User: The target is a MIP18 family-like domain-containing protein.

Target sequence: MSPKKKSLEDQIRTKLKLVLDPELGVSILDLGLIYEIVTDKEGVCLITMTLTTIGCPLFAQIQKEVEDRVMEIPAINEVKIELTFDPPWTIDKMTEEAKIQLGLD

Starting minibinder: GARRRALGMLRESYELARRPDVDERPDEVERRANEGFAFLEANRARLEAATYHRFFFLVLLFNAPQNRAAFVKLFEKLQ

Computed backbone of the complex, before any changes:
């Protein structure tokens, strides 16, 4: 059996787990802020994501960290981020790990 | 201390959130949420990081109608 390699999407999600919301201290992946990840053969990655609040000044900071982290992946040449609030974020999108981290269990 | 004052502000938000007419008071909700965010940010150095993150998250839930029921439940568990 050939050595198994992580899919590109798995590699991207691993990077996204390192990007923390600066006010909550929880990764944007564990908060459930990532709605969709799409990559093409040219190494362009489109990430559709939301925020916990509309008009957040922290989005630019989060966007830069997402771009920087995902660009660490050799197969990725460009990261595009689409911000959406449809559907609106709800607490139900959080992982159990995120809830435990915030003391909400 | 900063923790006690933050908790008092959350309690005021909790009392507002429980009102049957809370959805008719969006300006009051927003004002209280903004006051909560501002207080937490100004006092970040006086709070343990876990407390800051937890309290910030509670204000965030209070501020959004779709999450306000969760805020009420979670604040009740905090007491």
């Amino acid at each position: 059996m050939s050595p198994k390699k992580k899919s590109l999407e798995d590699q991207i999600r691993t990077k996204l787990k390192l990007v923390l919301d600066p006010e909550l201290g929880v990764s944007i992946l564990d908060l459930g802020l990532i709605y969709e990840i799409v990559t093409d053969k040219e190494g362009v990655c489109l990430i559709t994501m939301t925020l916990t609040t509309i008009g957040c000044p922290l989005f630019a900071q989060i966007q830069k960290e997402v771009e920087d982290r995902v660009m660490e992946i050799p197969a990725i040449n460009e990261v595009k981020i689409e911000l959406t609030f449809d559907p609106p974020w709800t607490i139900d999108k959080m992982t159990e790990e995120a809830k435990i981290q915030l003391g909400l269990d | 201390g900063a923790r006690r004052r933050a908790l008092g502000m959350l309690r005021e938000s909790y009392e507002l959130a429980r009102r049957p007419d809370v959805d008719e008071r969006p300006d009051e909700v927003e004002r209280r949420a903004n006051e909560g965010f501002a207080f937490l940010e100004a006092n970040r150095a006086r709070l343990e990081a876990a407390t800051y993150h937890r309290f910030f998250f509670l204000v965030l839930l209070f501020n959004a109608p779709q999450n306000r029921a969760a805020f009420v439940k979670l604040f009740e568990k905090l007491q």

Every structure and binding outcome discussed here is computed, not measured.

The starting binder is our template. Its Asn67 hydrogen-bonds to the backbone of target Ile91, and its Ala70 rests against that residue. Would serine in place of Asn67, with phenylalanine in place of Ala70, be an upgrade?

Expert: No, a large predicted downgrade, with no reliable bound arrangement. Serine may be too short for the bond, or phenylalanine too bulky, but their effects cannot be separated.

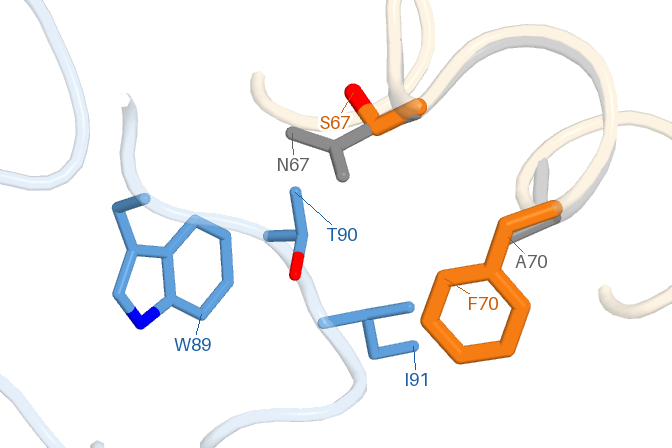
Serine and phenylalanine in place of Asn67 and Ala70, overlaid on the template's pose near target Ile91, with old side chains gray, new ones orange and target residues blue. The close-ups each come from a single predicted structure, whose polar contacts are dashed; some don't hold up in repeat predictions, and the text doesn't count them.

User: Binder Tyr52 lies against target Glu23 and hydrogen-bonds to it. What would you anticipate from histidine in its place?

Expert: A decline in predicted binding. Histidine only grazes Glu23, probably lacking tyrosine's reach, and binder Arg44 loses its hydrogen bond to the backbone of target Pro22.

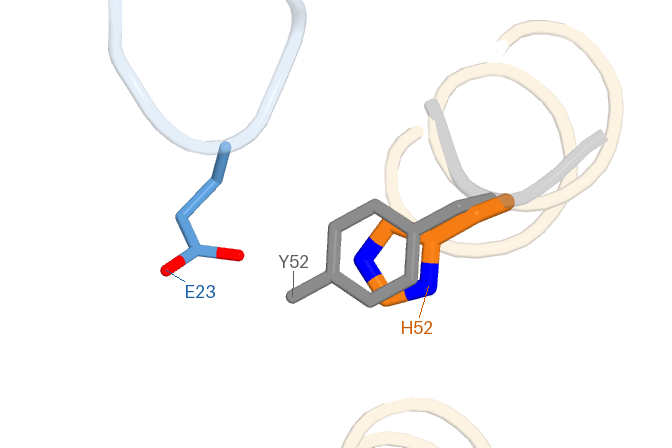
Histidine in place of Tyr52, beside target Glu23.

User: Binder Phe56 also leans on target Glu23. Does arginine in its place reduce binding?

Expert: Yes, predicted binding drops sharply. Arginine keeps the contact and adds a salt bridge, but binder Arg44 loses its bridge to Glu23 and binder Tyr52 its hydrogen bond. This position may need an aromatic ring more than a charge.

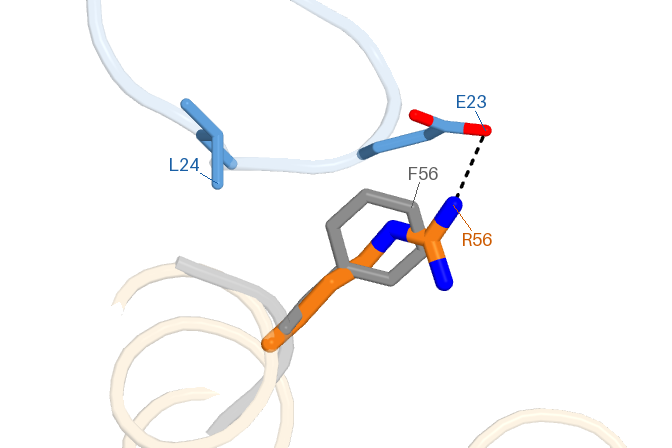
Arginine in place of Phe56, beside target Glu23 and Leu24.

User: Binder His53 touches target Glu23, Leu24 and Gly25, hydrogen-bonding to the Glu23 backbone. Binder Gln66 touches target Thr90 and bonds to the backbone of target Trp89. What do arginine in place of His53 and lysine in place of Gln66 do to affinity?

Expert: They lower predicted affinity. Arginine still meets Leu24 and Gly25, and lysine Thr90, but both backbone bonds vanish and binder Leu60 leaves target Thr52. Either substitution could be responsible.

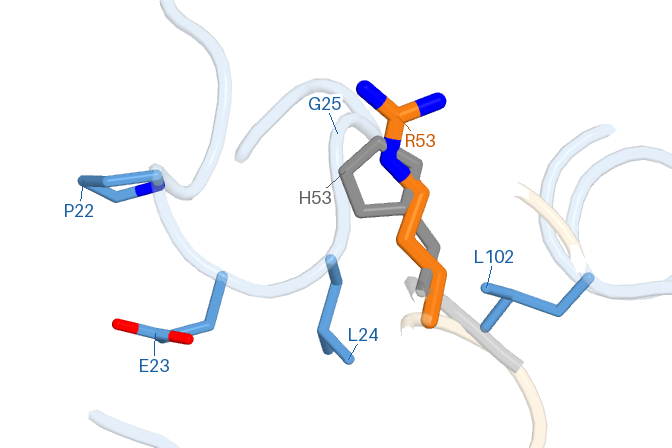
Arginine in place of His53, near target Glu23, Leu24 and Gly25.

User: With just leucine in place of that backbone-bonding His53, does the mutant hold on as well?

Expert: No, it is predicted to hold far less well, and finds no dependable placement. Leucine's side chain cannot hydrogen-bond, which suggests that the link to the target's Glu23 backbone matters.

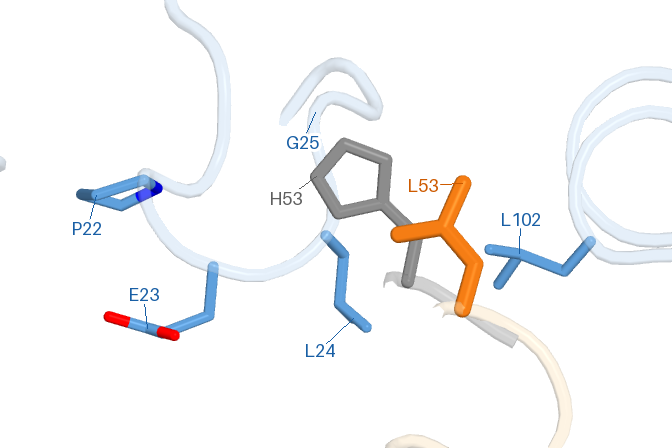
Leucine in place of His53, with target Glu23, Leu24 and Gly25.

User: Binder Arg54 only brushes target Leu102 and Gly103. With alanine in its place, do we lose affinity?

Expert: Yes, computed affinity falls steeply. Alanine still brushes Leu102, and such faint contacts do not explain the loss.

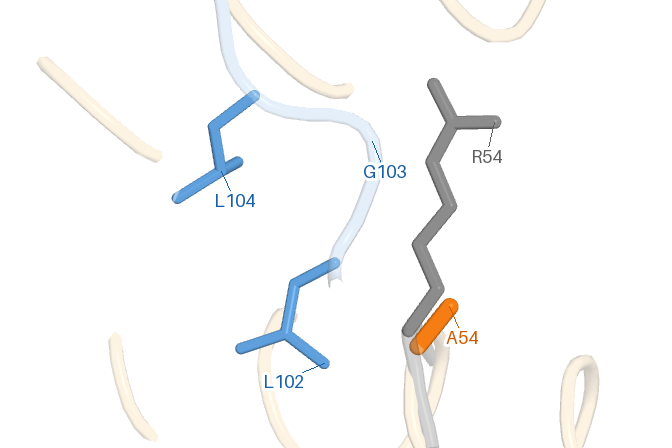
Alanine in place of Arg54, near target Leu102, Gly103 and Leu104.

User: Binder Glu41, on the second helix, sits close to target Glu23. Suppose someone put arginine in its place. Would that be an upgrade?

Expert: Yes, a predicted upgrade, and this mutant becomes the template. Arginine forms a salt bridge with Glu23. The gain plausibly comes from ending the repulsion between two neighboring negative charges.

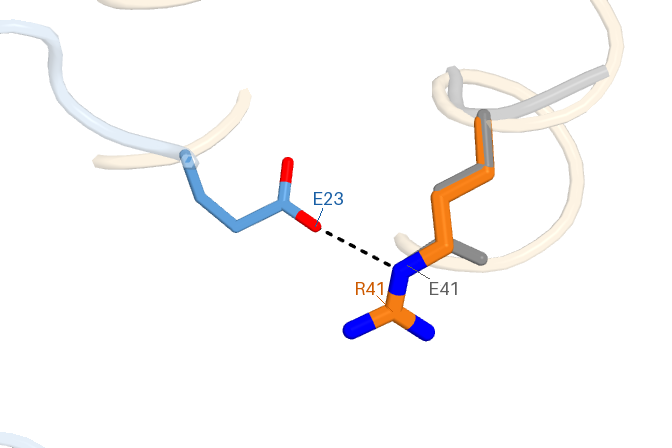
Arginine in place of Glu41, beside target Glu23.

User: Binder Leu61, on the third helix, nestles against target Trp89 and Ile91. What would you expect from phenylalanine in its place?

Expert: A large decline in modelled binding. The ring touches both residues, but binder Gln66 loses target Trp89 and Thr90, and binder Leu60 loses target Thr52. The extra bulk probably pushes these neighbors away.

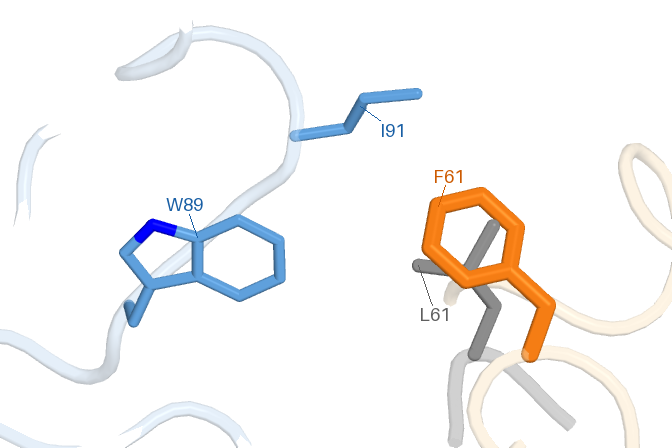
Phenylalanine in place of Leu61, beside target Trp89 and Ile91.

User: In this template, Arg54 and Asn67 hydrogen-bond to the target backbone at Leu102 and Ile91, respectively. Do tyrosine in place of Arg54 and glutamine in place of Asn67 reduce binding?

Expert: Yes, greatly, in the prediction. Tyrosine skims Leu102 and glutamine rests on Ile91, neither keeping its bond. The binder shifts, gaining contacts with target Thr53 and Pro57 while its Arg44 and Tyr52 lose their polar links to target Glu23. The backbone bonds may help position it, though neither substitution can be singled out.

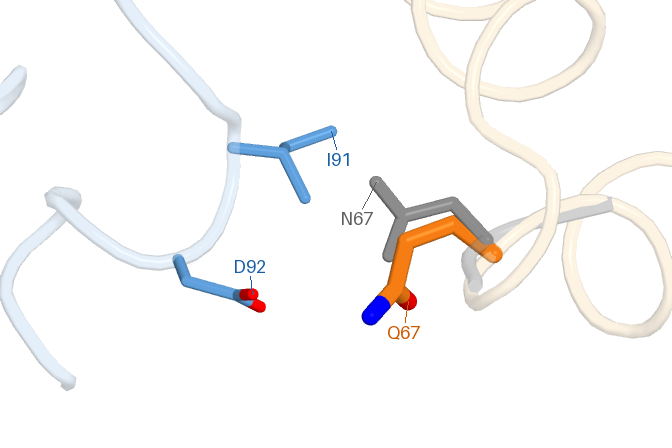
Glutamine in place of Asn67, near target Ile91 and Asp92, with the old binder overlaid on the new pose.

User: Binder Phe56 now touches target Glu23 and Leu24. What does arginine in its place do to this template's affinity?

Expert: It lowers predicted affinity severely again. Arginine keeps both contacts and forms a salt bridge with Glu23, so the contacts do not explain the drop. Perhaps the flat, nonpolar ring fits better.

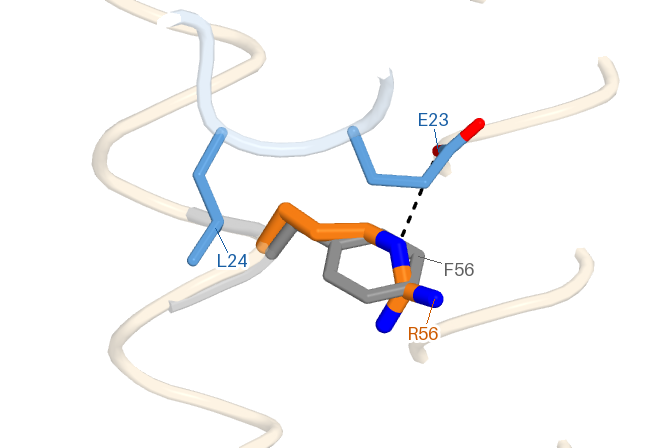
Arginine in place of Phe56, next to target Glu23 and Leu24.

User: Binder Lys77, on the fourth helix, has no lasting target contact. With histidine in its place, does the mutant hold on as well?

Expert: Yes, about as well, by prediction. Histidine makes no lasting contact either, which probably explains it. The template keeps lysine.

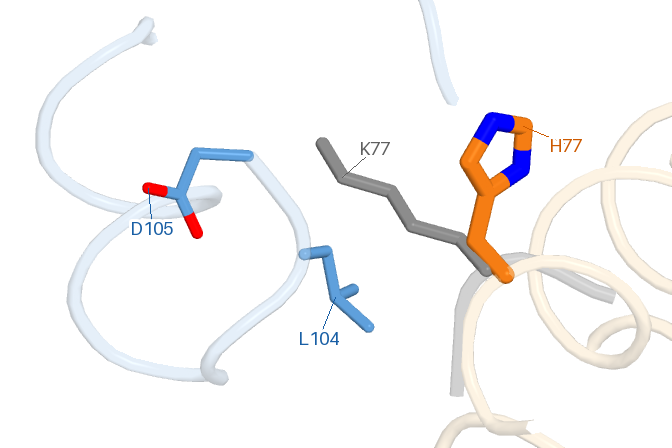
Histidine in place of Lys77, near target Leu104 and Asp105.

User: Binder Leu60 sits against target Thr52 and Thr53. If we put isoleucine in its place, do we lose affinity?

Expert: No, we gain predicted affinity, and Ile60 joins the template. It keeps Thr52 and trades Thr53 for target Leu24. Branching nearer the backbone may direct it toward this more hydrophobic partner.

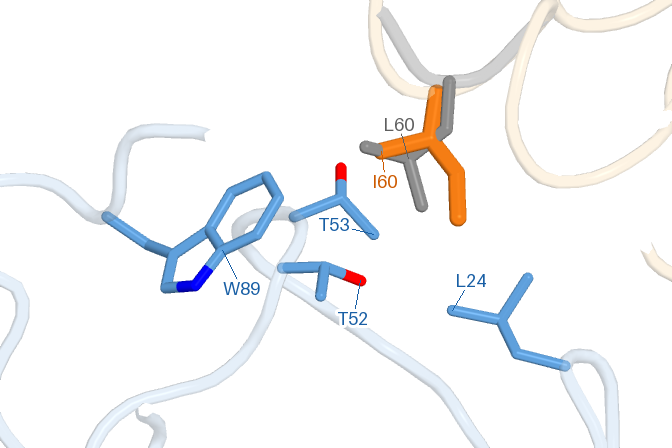
Isoleucine in place of Leu60, among target Leu24, Thr52, Thr53 and Trp89.

User: Binder Phe57 contacts target Leu24, Trp89, Ile91, Met94, Leu102 and Leu104, while binder Asn67 bonds to the Ile91 backbone. Would isoleucine in place of Phe57, with tryptophan in place of Asn67, be an upgrade?

Expert: No, a major predicted downgrade. Isoleucine reaches only the leucines, and tryptophan lies on Ile91 without the bond. Binder Leu61 and Gln66 lose their links to target Trp89, and binder Arg44 its salt bridge. Tryptophan may crowd this spot, but its effect is not isolated.

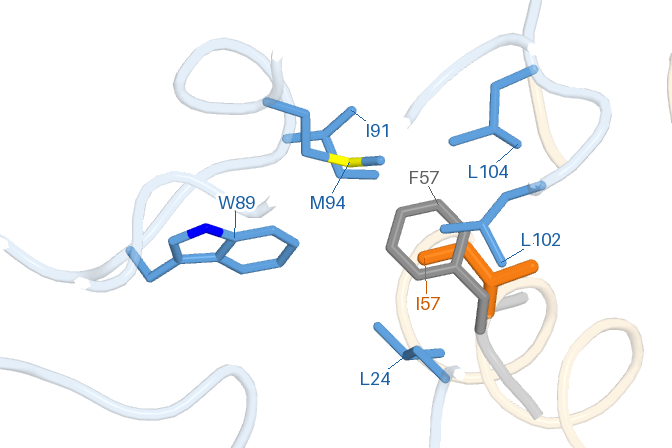
Isoleucine in place of Phe57, among target Leu24, Trp89, Ile91, Met94, Leu102 and Leu104.

User: Binder His53 still bonds to the target's Glu23 backbone, and binder Lys77 now grazes target Asp105. What would you anticipate from asparagine in place of His53 and isoleucine in place of Lys77?

Expert: Essentially no change in predicted binding, so the template stays. Isoleucine has no steady partner. Asparagine packs only against target Leu24 but preserves the backbone bond, apparently the important feature here.

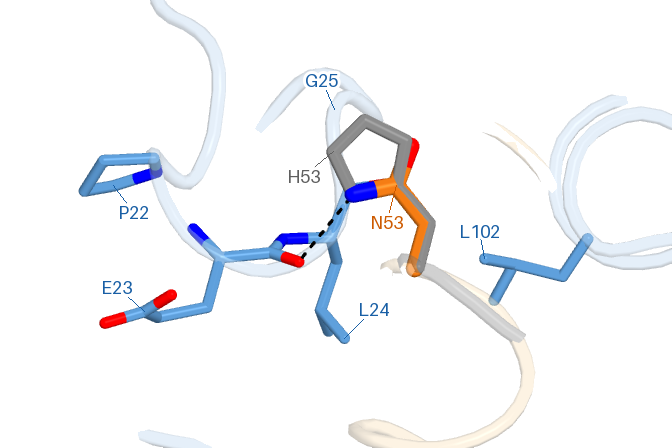
Asparagine in place of His53, near target Glu23, Leu24 and Gly25.

User: Binder Arg41 forms a salt bridge with target Glu23. Does lysine in its place reduce binding?

Expert: No, modelled binding holds, and the template keeps arginine. Lysine scarcely reaches Glu23, while binder Asn67 gains contact with target Trp89. Removing the original glutamate therefore seems more important than making the bridge.

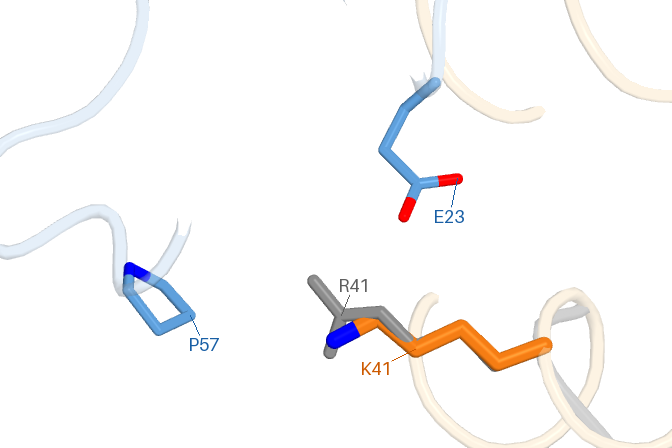
Lysine in place of Arg41, near target Glu23 and Pro57.

User: Binder Phe57 spans the target's hydrophobic patch, including Leu24, Trp89 and Leu102, and binder Leu74 touches target Leu104. What does alanine in place of each do to affinity?

Expert: It raises predicted affinity, and both alanines enter the template. Ala57 touches only Leu102, and Ala74 skims target Gly103 and Leu104. Binder Arg54 trades its backbone bond for packing against Leu102, binder Leu61 reaches Leu104, and binder Lys77 forms a salt bridge with target Asp105. Smaller side chains may let the target's tail settle differently, though neither earns the credit alone.

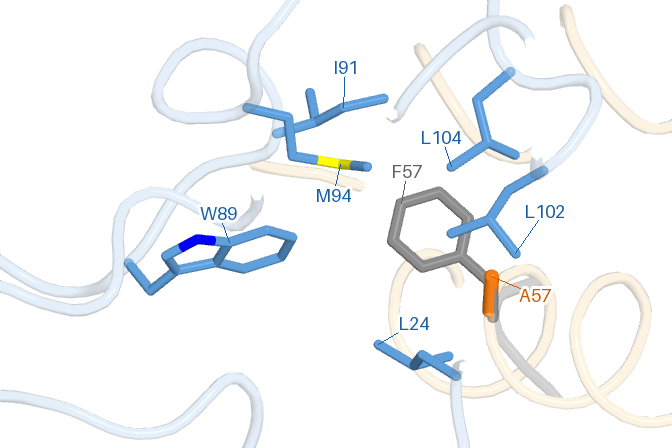
Alanine in place of Phe57, among target Leu24, Trp89, Ile91, Met94, Leu102 and Leu104.

User: Binder Ala2, on the first helix, has no stable target contact. With valine in its place, does the mutant hold on as well?

Expert: Yes, it is expected to hold about as well, presumably because valine also sits away from the target. The template is unchanged.

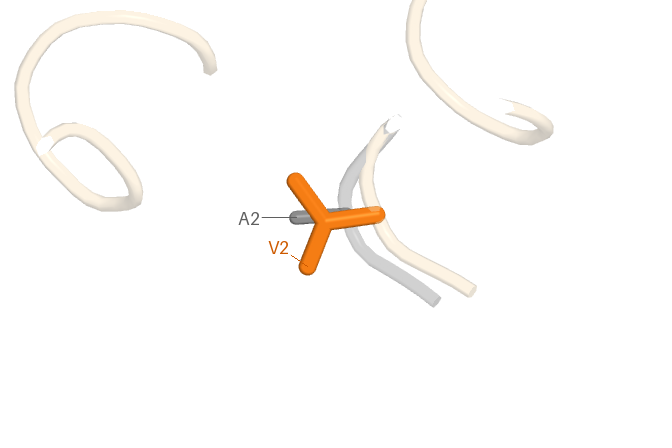
Valine in place of Ala2, with no target residue close enough to show.

User: Binder Asn67 still bonds to the backbone of target Ile91. With aspartate in its place, do we lose affinity?

Expert: No, predicted affinity is kept, and so is the template. Aspartate retains that bond, adds one to target Thr90 and rests against both residues, while binder Gln66 loses its Thr90 contact. Sharing asparagine's length and shape probably preserves the fit.

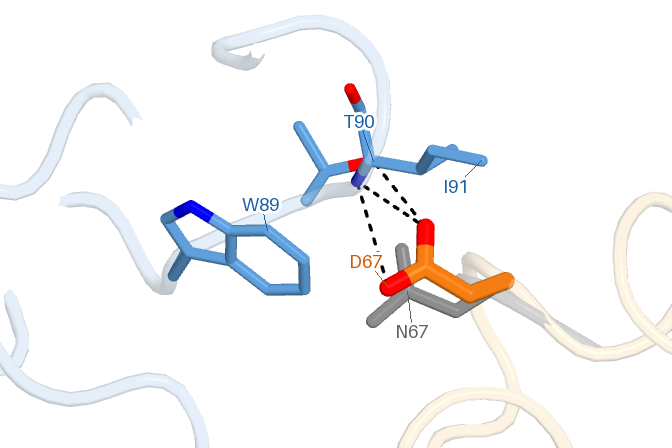
Aspartate in place of Asn67, beside target Trp89, Thr90 and Ile91.

User: Which design is best overall, and what does this target want?

Expert: The best has arginine in place of Glu41, isoleucine in place of Leu60, and alanines in place of Phe57 and Leu74. It is predicted to bind far better than the start, with a confidently modelled interface.

Its sequence: GARRRALGMLRESYELARRPDVDERPDEVERRANEGFAFLRANRARLEAATYHRFFALVILFNAPQNRAAFVKAFEKLQ

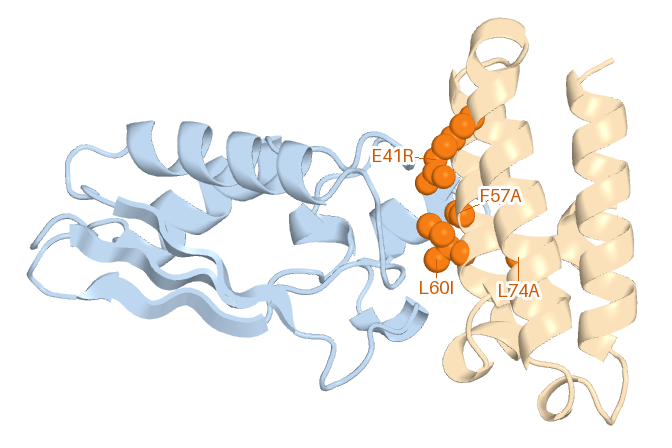
The whole final complex, target pale blue and binder pale orange, with side chains that differ from the start as orange spheres.

Around the target's Glu23 loop, the predictions favor a binder with arginine or lysine at 41, a salt bridge from Arg44, a hydrogen bond from Tyr52, and phenylalanine at 56. Histidine or asparagine at 53 supplies the bond to that loop's backbone.

Along target Trp89 to Ile91, they favor backbone bonds from binder Gln66 and from asparagine or aspartate at 67. Binder Ile60 and Leu61 provide medium-sized hydrophobic packing. Toward the target's tail, they favor paired alanines at binder positions 57 and 74, with Arg54 retained and Lys77 available to target Asp105.

They disfavor, in the binder, glutamate at 41, histidine at 52, leucine at 53, alanine at 54, arginine at 56 and phenylalanine at 61, along with combinations that sacrifice the backbone bonds from 53, 66 or 67.